User: A loop proline of 4-oxalocrotonate tautomerase sits at the center of the site this nanobody covers, touched by all its CDR loops. How do substitutions around it affect binding?

The target: MPLTRISAPRHLPHAKVKALADAAQEALVSTCNVPPNDLFQLLARFDAEEMILDPTFGGVRRSLDACIVEITFLQGRTDEQKRQLYKQLTARAVEAGFRPDDVMIALVENSRMDWSLGHGVAYADHVQSSKQAES

The starting nanobody: QVQLVESGGGLVQAGGSLRLSCAASGYTDSIPYHGWFRQAPGKEREGVAAMYPEDGATLYADSVKGRFTISRDKGKNTVYLQMDSLKPEDTATYYCAAISYSSRGILSLHWGQGTQVTVSS

Computed backbone of the complex, before any changes:
């Protein structure tokens, strides 16, 4: 159940930002056992004055074309799955014309209790409630 | 507060050269990034060149590689854009940008007011 948020400079072509979103989804599917039809993405565009990223932190040379890919998903992935996610997402972004230094990825892991998919119900309660109703 | 003032724009014939300057005042503790951007009428602002003063690394848009050079005079707090082999499609308002990093760790993005470059065919 990943939620992917992409923050991108407004001056980037829409198709390029969409390709980054596609890269993120394809990497999640190939490295993190995400079903292909499990897709939740927000693409936000920022004017230059509203997207201020440290240009050199961590030894990375970010241009003003740099984007942030933030992914919230359920806990349980291994460190190696995360390493492969970063590698594959970045490689696919480079194929779409991004510099690797301009792709920043952050993960937020949580539990089923930290999601409500709608209707005010905790995601953790969907399965337990169904089992209780059947038993 | 850092202020940036561009100069050196003007009218030039295709194939000619211009050198833009960006003078910084109100200098803070450090400036880890300098950049040049341009905006043609009806288009979004686009990056042209960038420089990272700590190690002198530079970046260029593909459309200007080999023709434009960013440089810096640290002693004069001035960043330059040397523009050679100019084309009509280089016509735009050119803006310099800087990211400053204060002693309190606050990052700020600063823009100049722009200088017009017009390249006639």
């Amino acid at each position: 159940m990943p939620l992917t948020r992409i923050s991108a400079p407004r001056h980037l072509p829409h198709a390029k930002v969409k390709a980054l979103a596609d890269a993120a989804q394809e990497a999640l599917v190939s490295t993190c056992n995400v079903p292909p039809n499990d897709l939740f993405q927000l693409l936000a565009r920022f004017d230059a004055e509203e997207m201020i990223l440290d240009p050199t932190f961590g030894g990375v040379r970010r241009s003003l074309d740099a984007c942030i890919v933030e992914i919230t998903f359920l806990q349980g992935r291994t460190d190696e799955q995360k390493r492969q996610l970063y590698k594959q997402l970045t490689a696919r972004a480079v194929e779409a014309g991004f510099r690797p230094d301009d792709v920043m990825i952050a993960l937020v892991e949580n539990s089923r209790m930290d999601w409500s998919l709608g209707h005010g119900v905790a995601y953790a309660d969907h399965v337990q409630s169904s089992k209780q109703a059947e038993s | 507060q850092v202020q940036l003032v561009e100069s050196g724009g003007g009218l030039v014939q295709a194939g000619g050269s211009l050198r833009l300057s960006c003078a910084a005042s109100g200098y803070t503790d450090s400036i880890p990034y300098h950049g040049w951007f341009r905006q043609a009428p009806g288009k979004e602002r686009e990056g042209v060149a960038a420089m990272y003063p700590e190690d002198g690394a530079t970046l260029y848009a593909d459309s200007v590689k080999g023709r434009f050079t960013i440089s810096r005079d640290k002693g004069k707090n001035t960043v330059y854009l040397q523009m050679d082999s100019l084309k009509p499609e280089d016509t735009a308002t050119y803006y310099c940008a800087a990211i400053s990093y204060s002693s309190r760790g606050i990052l700020s993005l600063h823009w100049g007011q722009g200088t017009q470059v017009t390249v006639s065919s």

Advisor: The structures are models, and every effect on binding is an estimate that no experiment has tested. That proline is the target's Pro55, and the binder's Pro32, Tyr33, Tyr52, Ile99 and Leu107 surround it. Nearby, the target's Leu64 meets the binder's Tyr33 and Phe37, and the target's Arg61 forms a salt bridge with the binder's Asp55. Numbering is sequential along each chain and follows no antibody scheme. Each design is made from the best one so far, the parent.

User: In the binder's CDR3, Ile99 touches the target's Pro55, and Leu107 touches Asp54 and Pro55. True or false: isoleucine 99 to leucine with leucine 107 to phenylalanine would boost affinity.

Advisor: False; predicted affinity goes down, and the parent stays. The design has no reliable modelled pose. Shifted branching or a bulky ring may spoil the fit around Pro55, but the two effects cannot be separated.

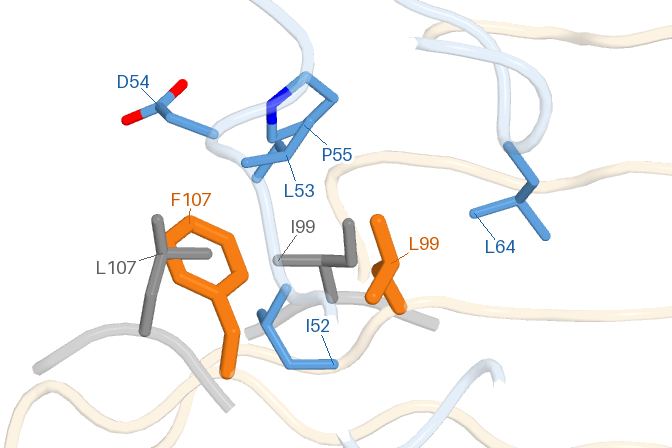
Isoleucine 99 to leucine and leucine 107 to phenylalanine, with old side chains gray, new ones orange, and target residues including Asp54 and Pro55 blue. In every panel, a dashed line is a polar contact in that particular model; the description keeps to bonds found in a majority of the models.

User: Pro32 in CDR1 rests on the target's Pro55, and Leu109 in CDR3 on its Ile52. Does proline 32 to leucine with leucine 109 to alanine sacrifice binding strength?

Advisor: Yes, strength is expected to fall, so neither is kept. The binder's placement becomes uncertain. Leucine could crowd Pro55, or alanine could give up useful nonpolar surface.

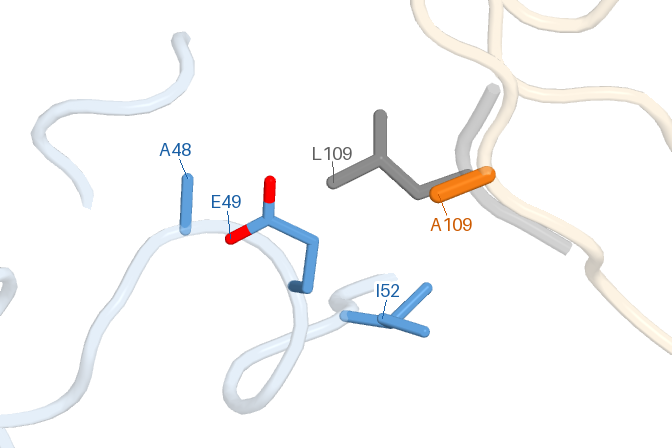
Leucine 109 to alanine, overlaid on the parent's pose, near the target's Ala48, Glu49 and Ile52.

User: What does leucine 107 to serine alone, at the contact with the target's Asp54 and Pro55, do to the strength of the complex?

Advisor: It weakens it in the prediction and is dropped. No trustworthy pose emerges, but a small polar serine probably cannot cover this stretch of loop as leucine does.

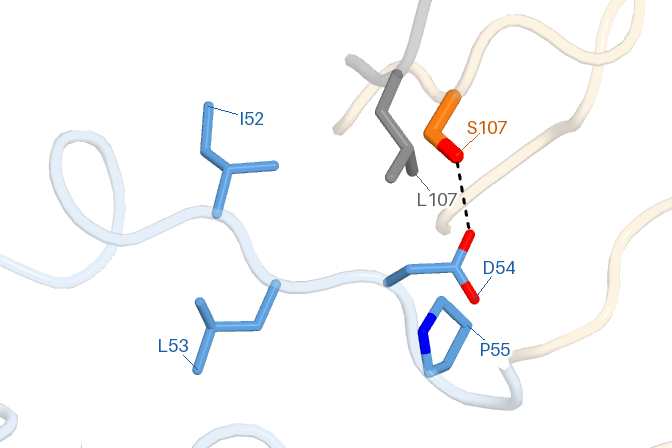
Leucine 107 to serine beside the target's Ile52, Leu53, Asp54 and Pro55.

User: True or false: proline 32 to alanine, replacing a ring that lies against the target's Pro55, would raise affinity.

Advisor: False; computed affinity stays about level, and the parent is unchanged. Ala32 only grazes Pro55, which suggests that close packing from this position adds little.

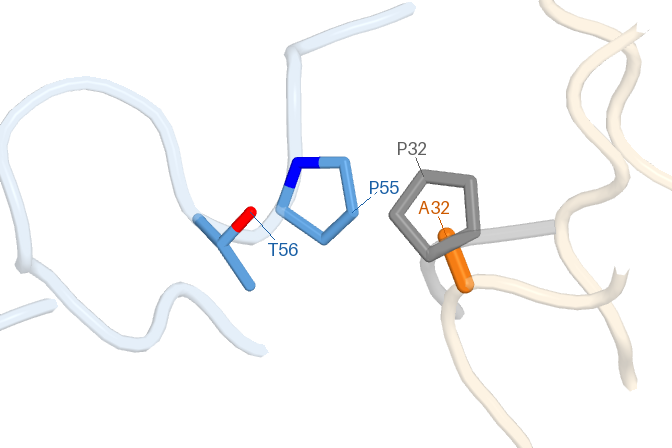
Proline 32 to alanine near the target's Pro55 and Thr56.

User: Tyr33 in CDR1 lies against the target's Pro55 and Leu64. Does tyrosine 33 to valine cost binding strength?

Advisor: Yes, predicted strength drops, so tyrosine stays. The design finds no dependable pose. Valine is plausibly too short to span those nonpolar residues.

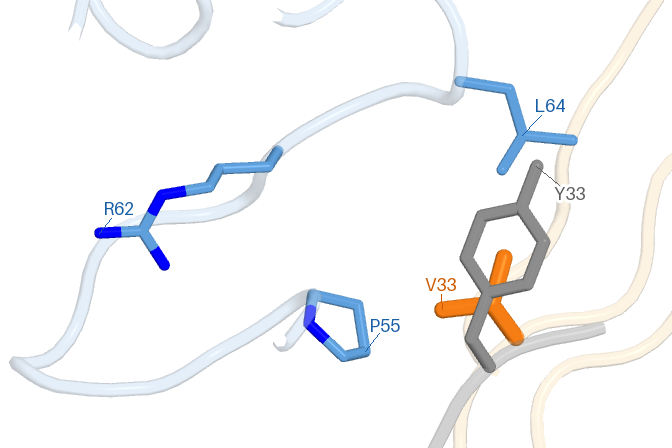
Tyrosine 33 to valine with the target's Pro55, Arg62 and Leu64.

User: Ser108 in CDR3 makes no consistent contact with the target. What does serine 108 to threonine do to the complex?

Advisor: It strengthens the modelled complex, and this design becomes the parent. Thr108 has no lasting contact either, and the neighboring Leu109 loses its contact with the target's Ile52, so the contacts do not explain the gain. Threonine's branched side chain might influence the loop's shape.

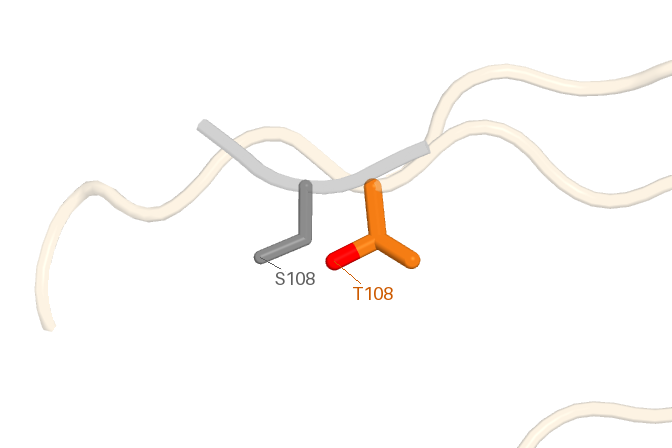
Serine 108 to threonine, with no target residue near enough to draw.

User: In CDR2, Tyr52 now touches the target's Arg61 and Arg62 and hydrogen-bonds to the Arg62 backbone, while the binder's Ala57 touches Arg61. True or false: tyrosine 52 to tryptophan with alanine 57 to tryptophan would boost affinity.

Advisor: True, predicted affinity goes up, and both join Thr108 in the parent. Trp52 hydrogen-bonds to the target's Pro55 backbone and lies against Pro55, Arg61, Arg62 and Ser63, while Trp57 rests on Arg61. Broad indole rings suit proline and arginine surfaces, and the ring NH can donate a hydrogen bond. That may explain the gain, though neither substitution can be credited alone.

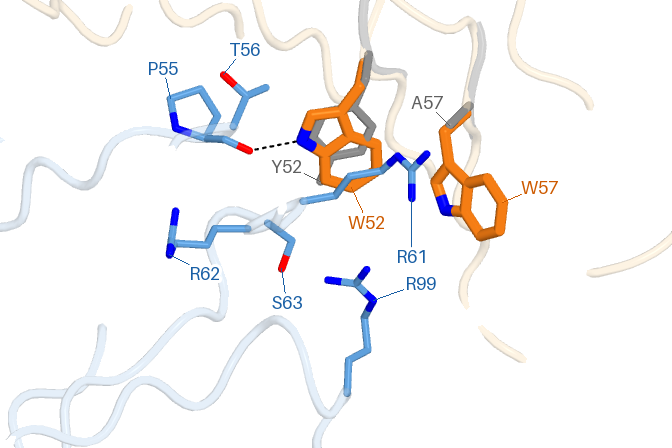
Tyrosine 52 to tryptophan and alanine 57 to tryptophan, with target residues including Pro55, Arg61, Arg62 and Ser63.

User: Leu59 in CDR2 leans on the target's Arg99. Does leucine 59 to phenylalanine sacrifice strength?

Advisor: Yes, computed strength falls, and the parent stands. Phe59 still meets Arg99. The binder's Tyr33 even gains contact with the target's Ser63, and Trp52 reaches Arg99 and hydrogen-bonds to the Arg62 backbone. These additions leave the loss unexplained, although the ring may fit awkwardly.

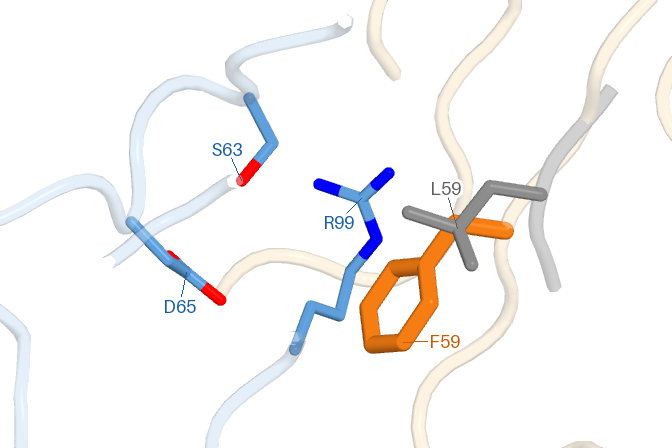
Leucine 59 to phenylalanine near the target's Ser63, Asp65 and Arg99.

User: What does tyrosine 33 to leucine, against the target's Pro55 and Leu64, do to the strength of the complex?

Advisor: It is predicted to weaken it and is set aside. Leu33 keeps both contacts, while the binder's framework Trp111 loses one with Leu64. A flat aromatic ring likely fills this space better than leucine.

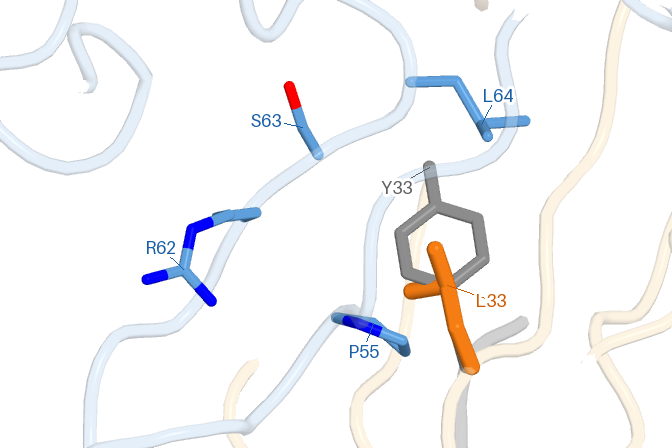
Tyrosine 33 to leucine with the target's Pro55, Arg62, Ser63 and Leu64.

User: True or false: tyrosine 33 to tryptophan, at those same contacts, would increase affinity.

Advisor: False; expected affinity falls sharply, and tyrosine remains. Trp33 still touches the target's Pro55 and Leu64, but the binder's Trp52 no longer packs against Pro55. The larger ring may displace its neighbor, so aromatic character alone seems insufficient.

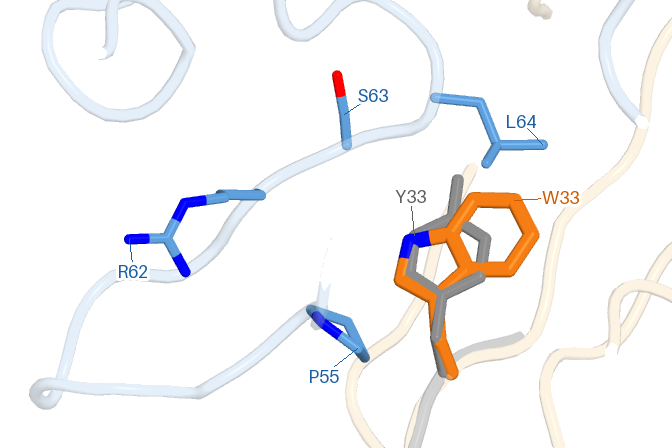
Tyrosine 33 to tryptophan beside the target's Pro55, Arg62, Ser63 and Leu64.

User: The binder's Trp52 hydrogen-bonds to the target's Pro55 backbone and covers that residue and Arg61 through Ser63. Does tryptophan 52 to aspartate give up binding strength?

Advisor: Yes, a great deal by the prediction, so it is discarded. No convincing pose remains. Aspartate might seem suited to the nearby arginines, but its charge apparently cannot replace the indole's surface and hydrogen-bond donor.

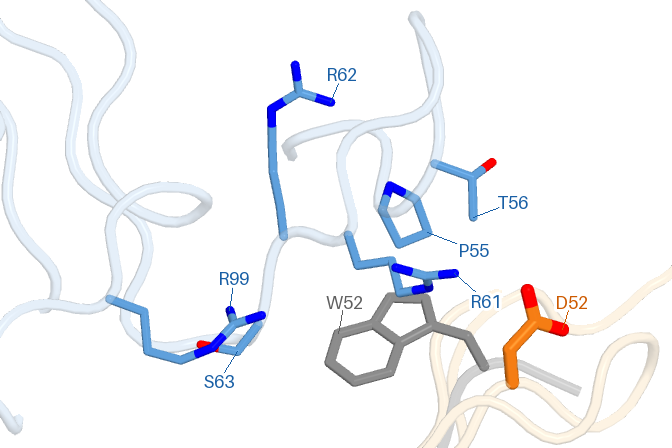
Tryptophan 52 to aspartate, overlaid on the parent's pose, with target residues including Pro55, Arg61 and Arg62.

User: What does tyrosine 33 to arginine do to the complex, where the ring meets the target's Pro55 and Leu64?

Advisor: It greatly weakens predicted binding, and the parent stays. The pose is unresolved, but placing a flexible, charged side chain between nonpolar residues is probably costly.

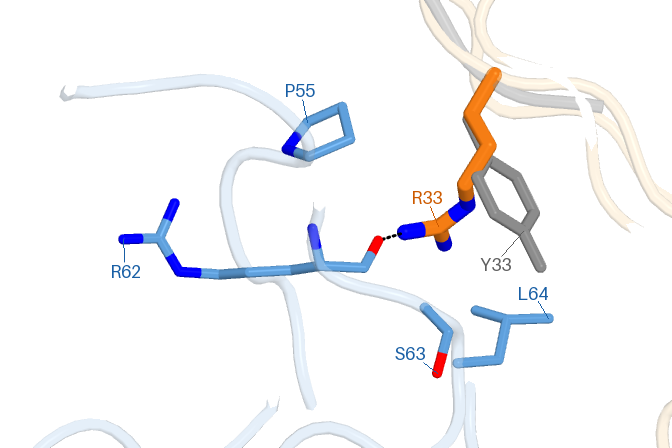
Tyrosine 33 to arginine near the target's Pro55, Arg62, Ser63 and Leu64.

User: The binder's Pro32 and Tyr33 both touch the target's Pro55. True or false: proline 32 to alanine together with tyrosine 33 to arginine would boost affinity.

Advisor: False; computed affinity is far below the parent's, and neither carries forward. Again there is no reliable pose. Alanine alone is roughly neutral in the starting design and arginine alone is very damaging, so arginine is the likely cause.

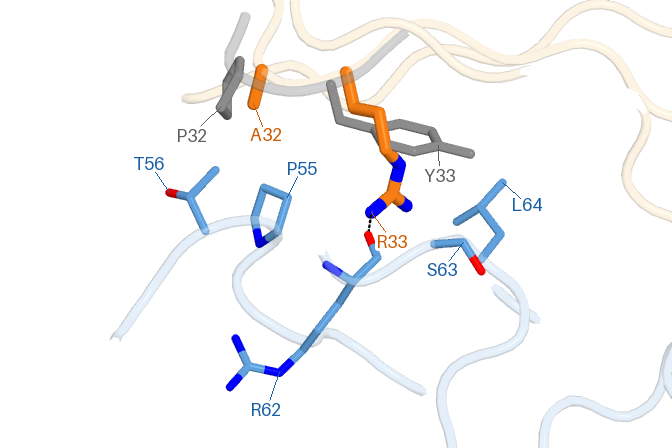
Proline 32 to alanine and tyrosine 33 to arginine, with target residues including Pro55, Thr56 and Leu64.

User: Does leucine 59 to isoleucine, at the contact with the target's Arg99, sacrifice strength?

Advisor: No, predicted strength improves, making this the parent. Ile59 stays against Arg99, and the binder's Tyr33 gains contact with the target's Ser63. That contact also appears with phenylalanine at 59, so it cannot explain the gain alone. Isoleucine's branching near the backbone may simply fit better than leucine or a ring.

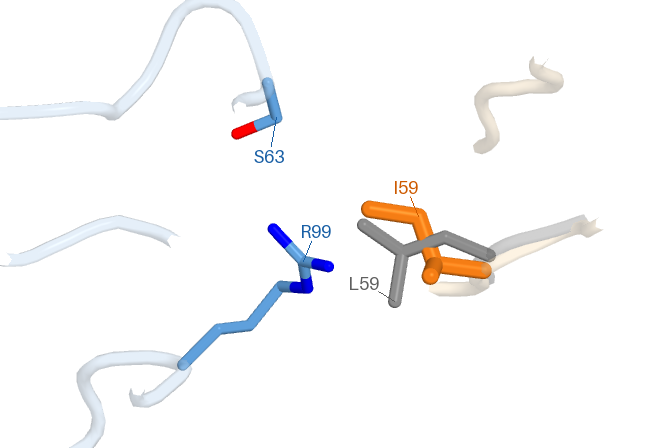
Leucine 59 to isoleucine beside the target's Ser63 and Arg99.

User: In CDR3, Ala97 just brushes the target's Leu64, and Tyr101 has no stable target contact. What do alanine 97 to isoleucine and tyrosine 101 to lysine do to the complex?

Advisor: They strengthen it in the model, and both are kept. Ile97 packs against Leu64, and Lys101 forms a salt bridge with the target's Asp54. The binder's Leu109 also gains contact with the target's Glu49, while Trp111 leaves Leu64. Fuller nonpolar packing and charge pairing could each help, but their shares are unknown.

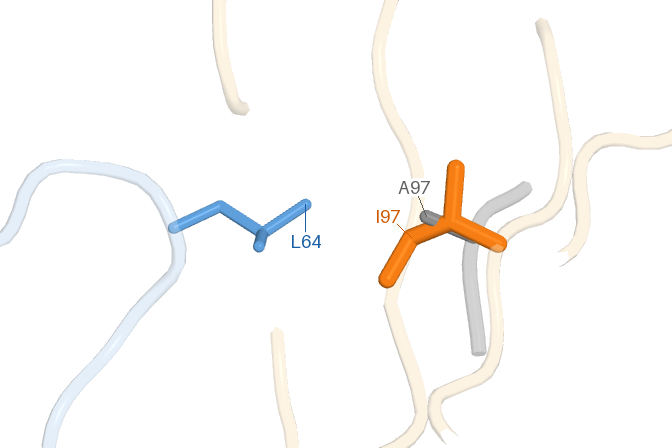
Alanine 97 to isoleucine beside the target's Leu64.

User: Which design is best overall?

Advisor: That one, with Trp52, Trp57, Ile59, Ile97, Lys101 and Thr108. It is predicted to bind far better than the start, and its interface is modelled with confidence.

Its sequence: QVQLVESGGGLVQAGGSLRLSCAASGYTDSIPYHGWFRQAPGKEREGVAAMWPEDGWTIYADSVKGRFTISRDKGKNTVYLQMDSLKPEDTATYYCIAISKSSRGILTLHWGQGTQVTVSS

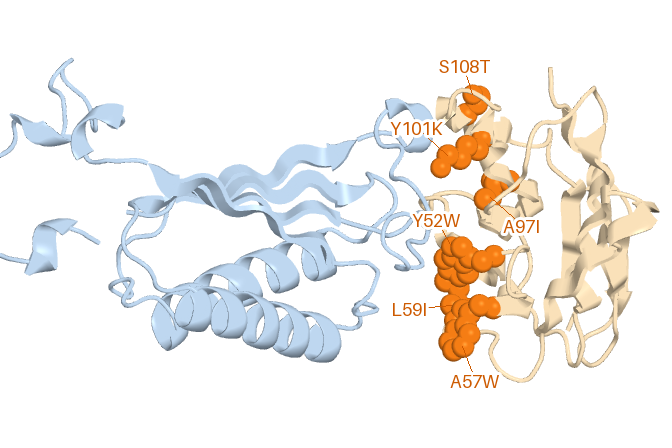
The whole final complex, with the target pale blue, the binder pale orange, and side chains that differ from the start as orange spheres.

User: What does this target want from a binder?

Advisor: The predictions favor well-fitted nonpolar cover for the target's Pro55 and Leu64. On the binder, that means tyrosine at 33, tryptophan at 52 with its hydrogen bond to the target backbone, and leucine at 107, supported by Phe37. They also favor isoleucine at 59 against the target's Arg99 and, for unclear reasons, threonine at 108, while position 32 tolerates alanine.

Around that core, the favored design sets Trp57 and Asp55 against the target's Arg61, Ile97 against its Leu64, and Lys101 opposite its Asp54, though none of these is tested alone. The predictions argue against arginine at 33 or aspartate at 52, a smaller aliphatic residue or larger ring at 33, phenylalanine at 59, and serine at 107.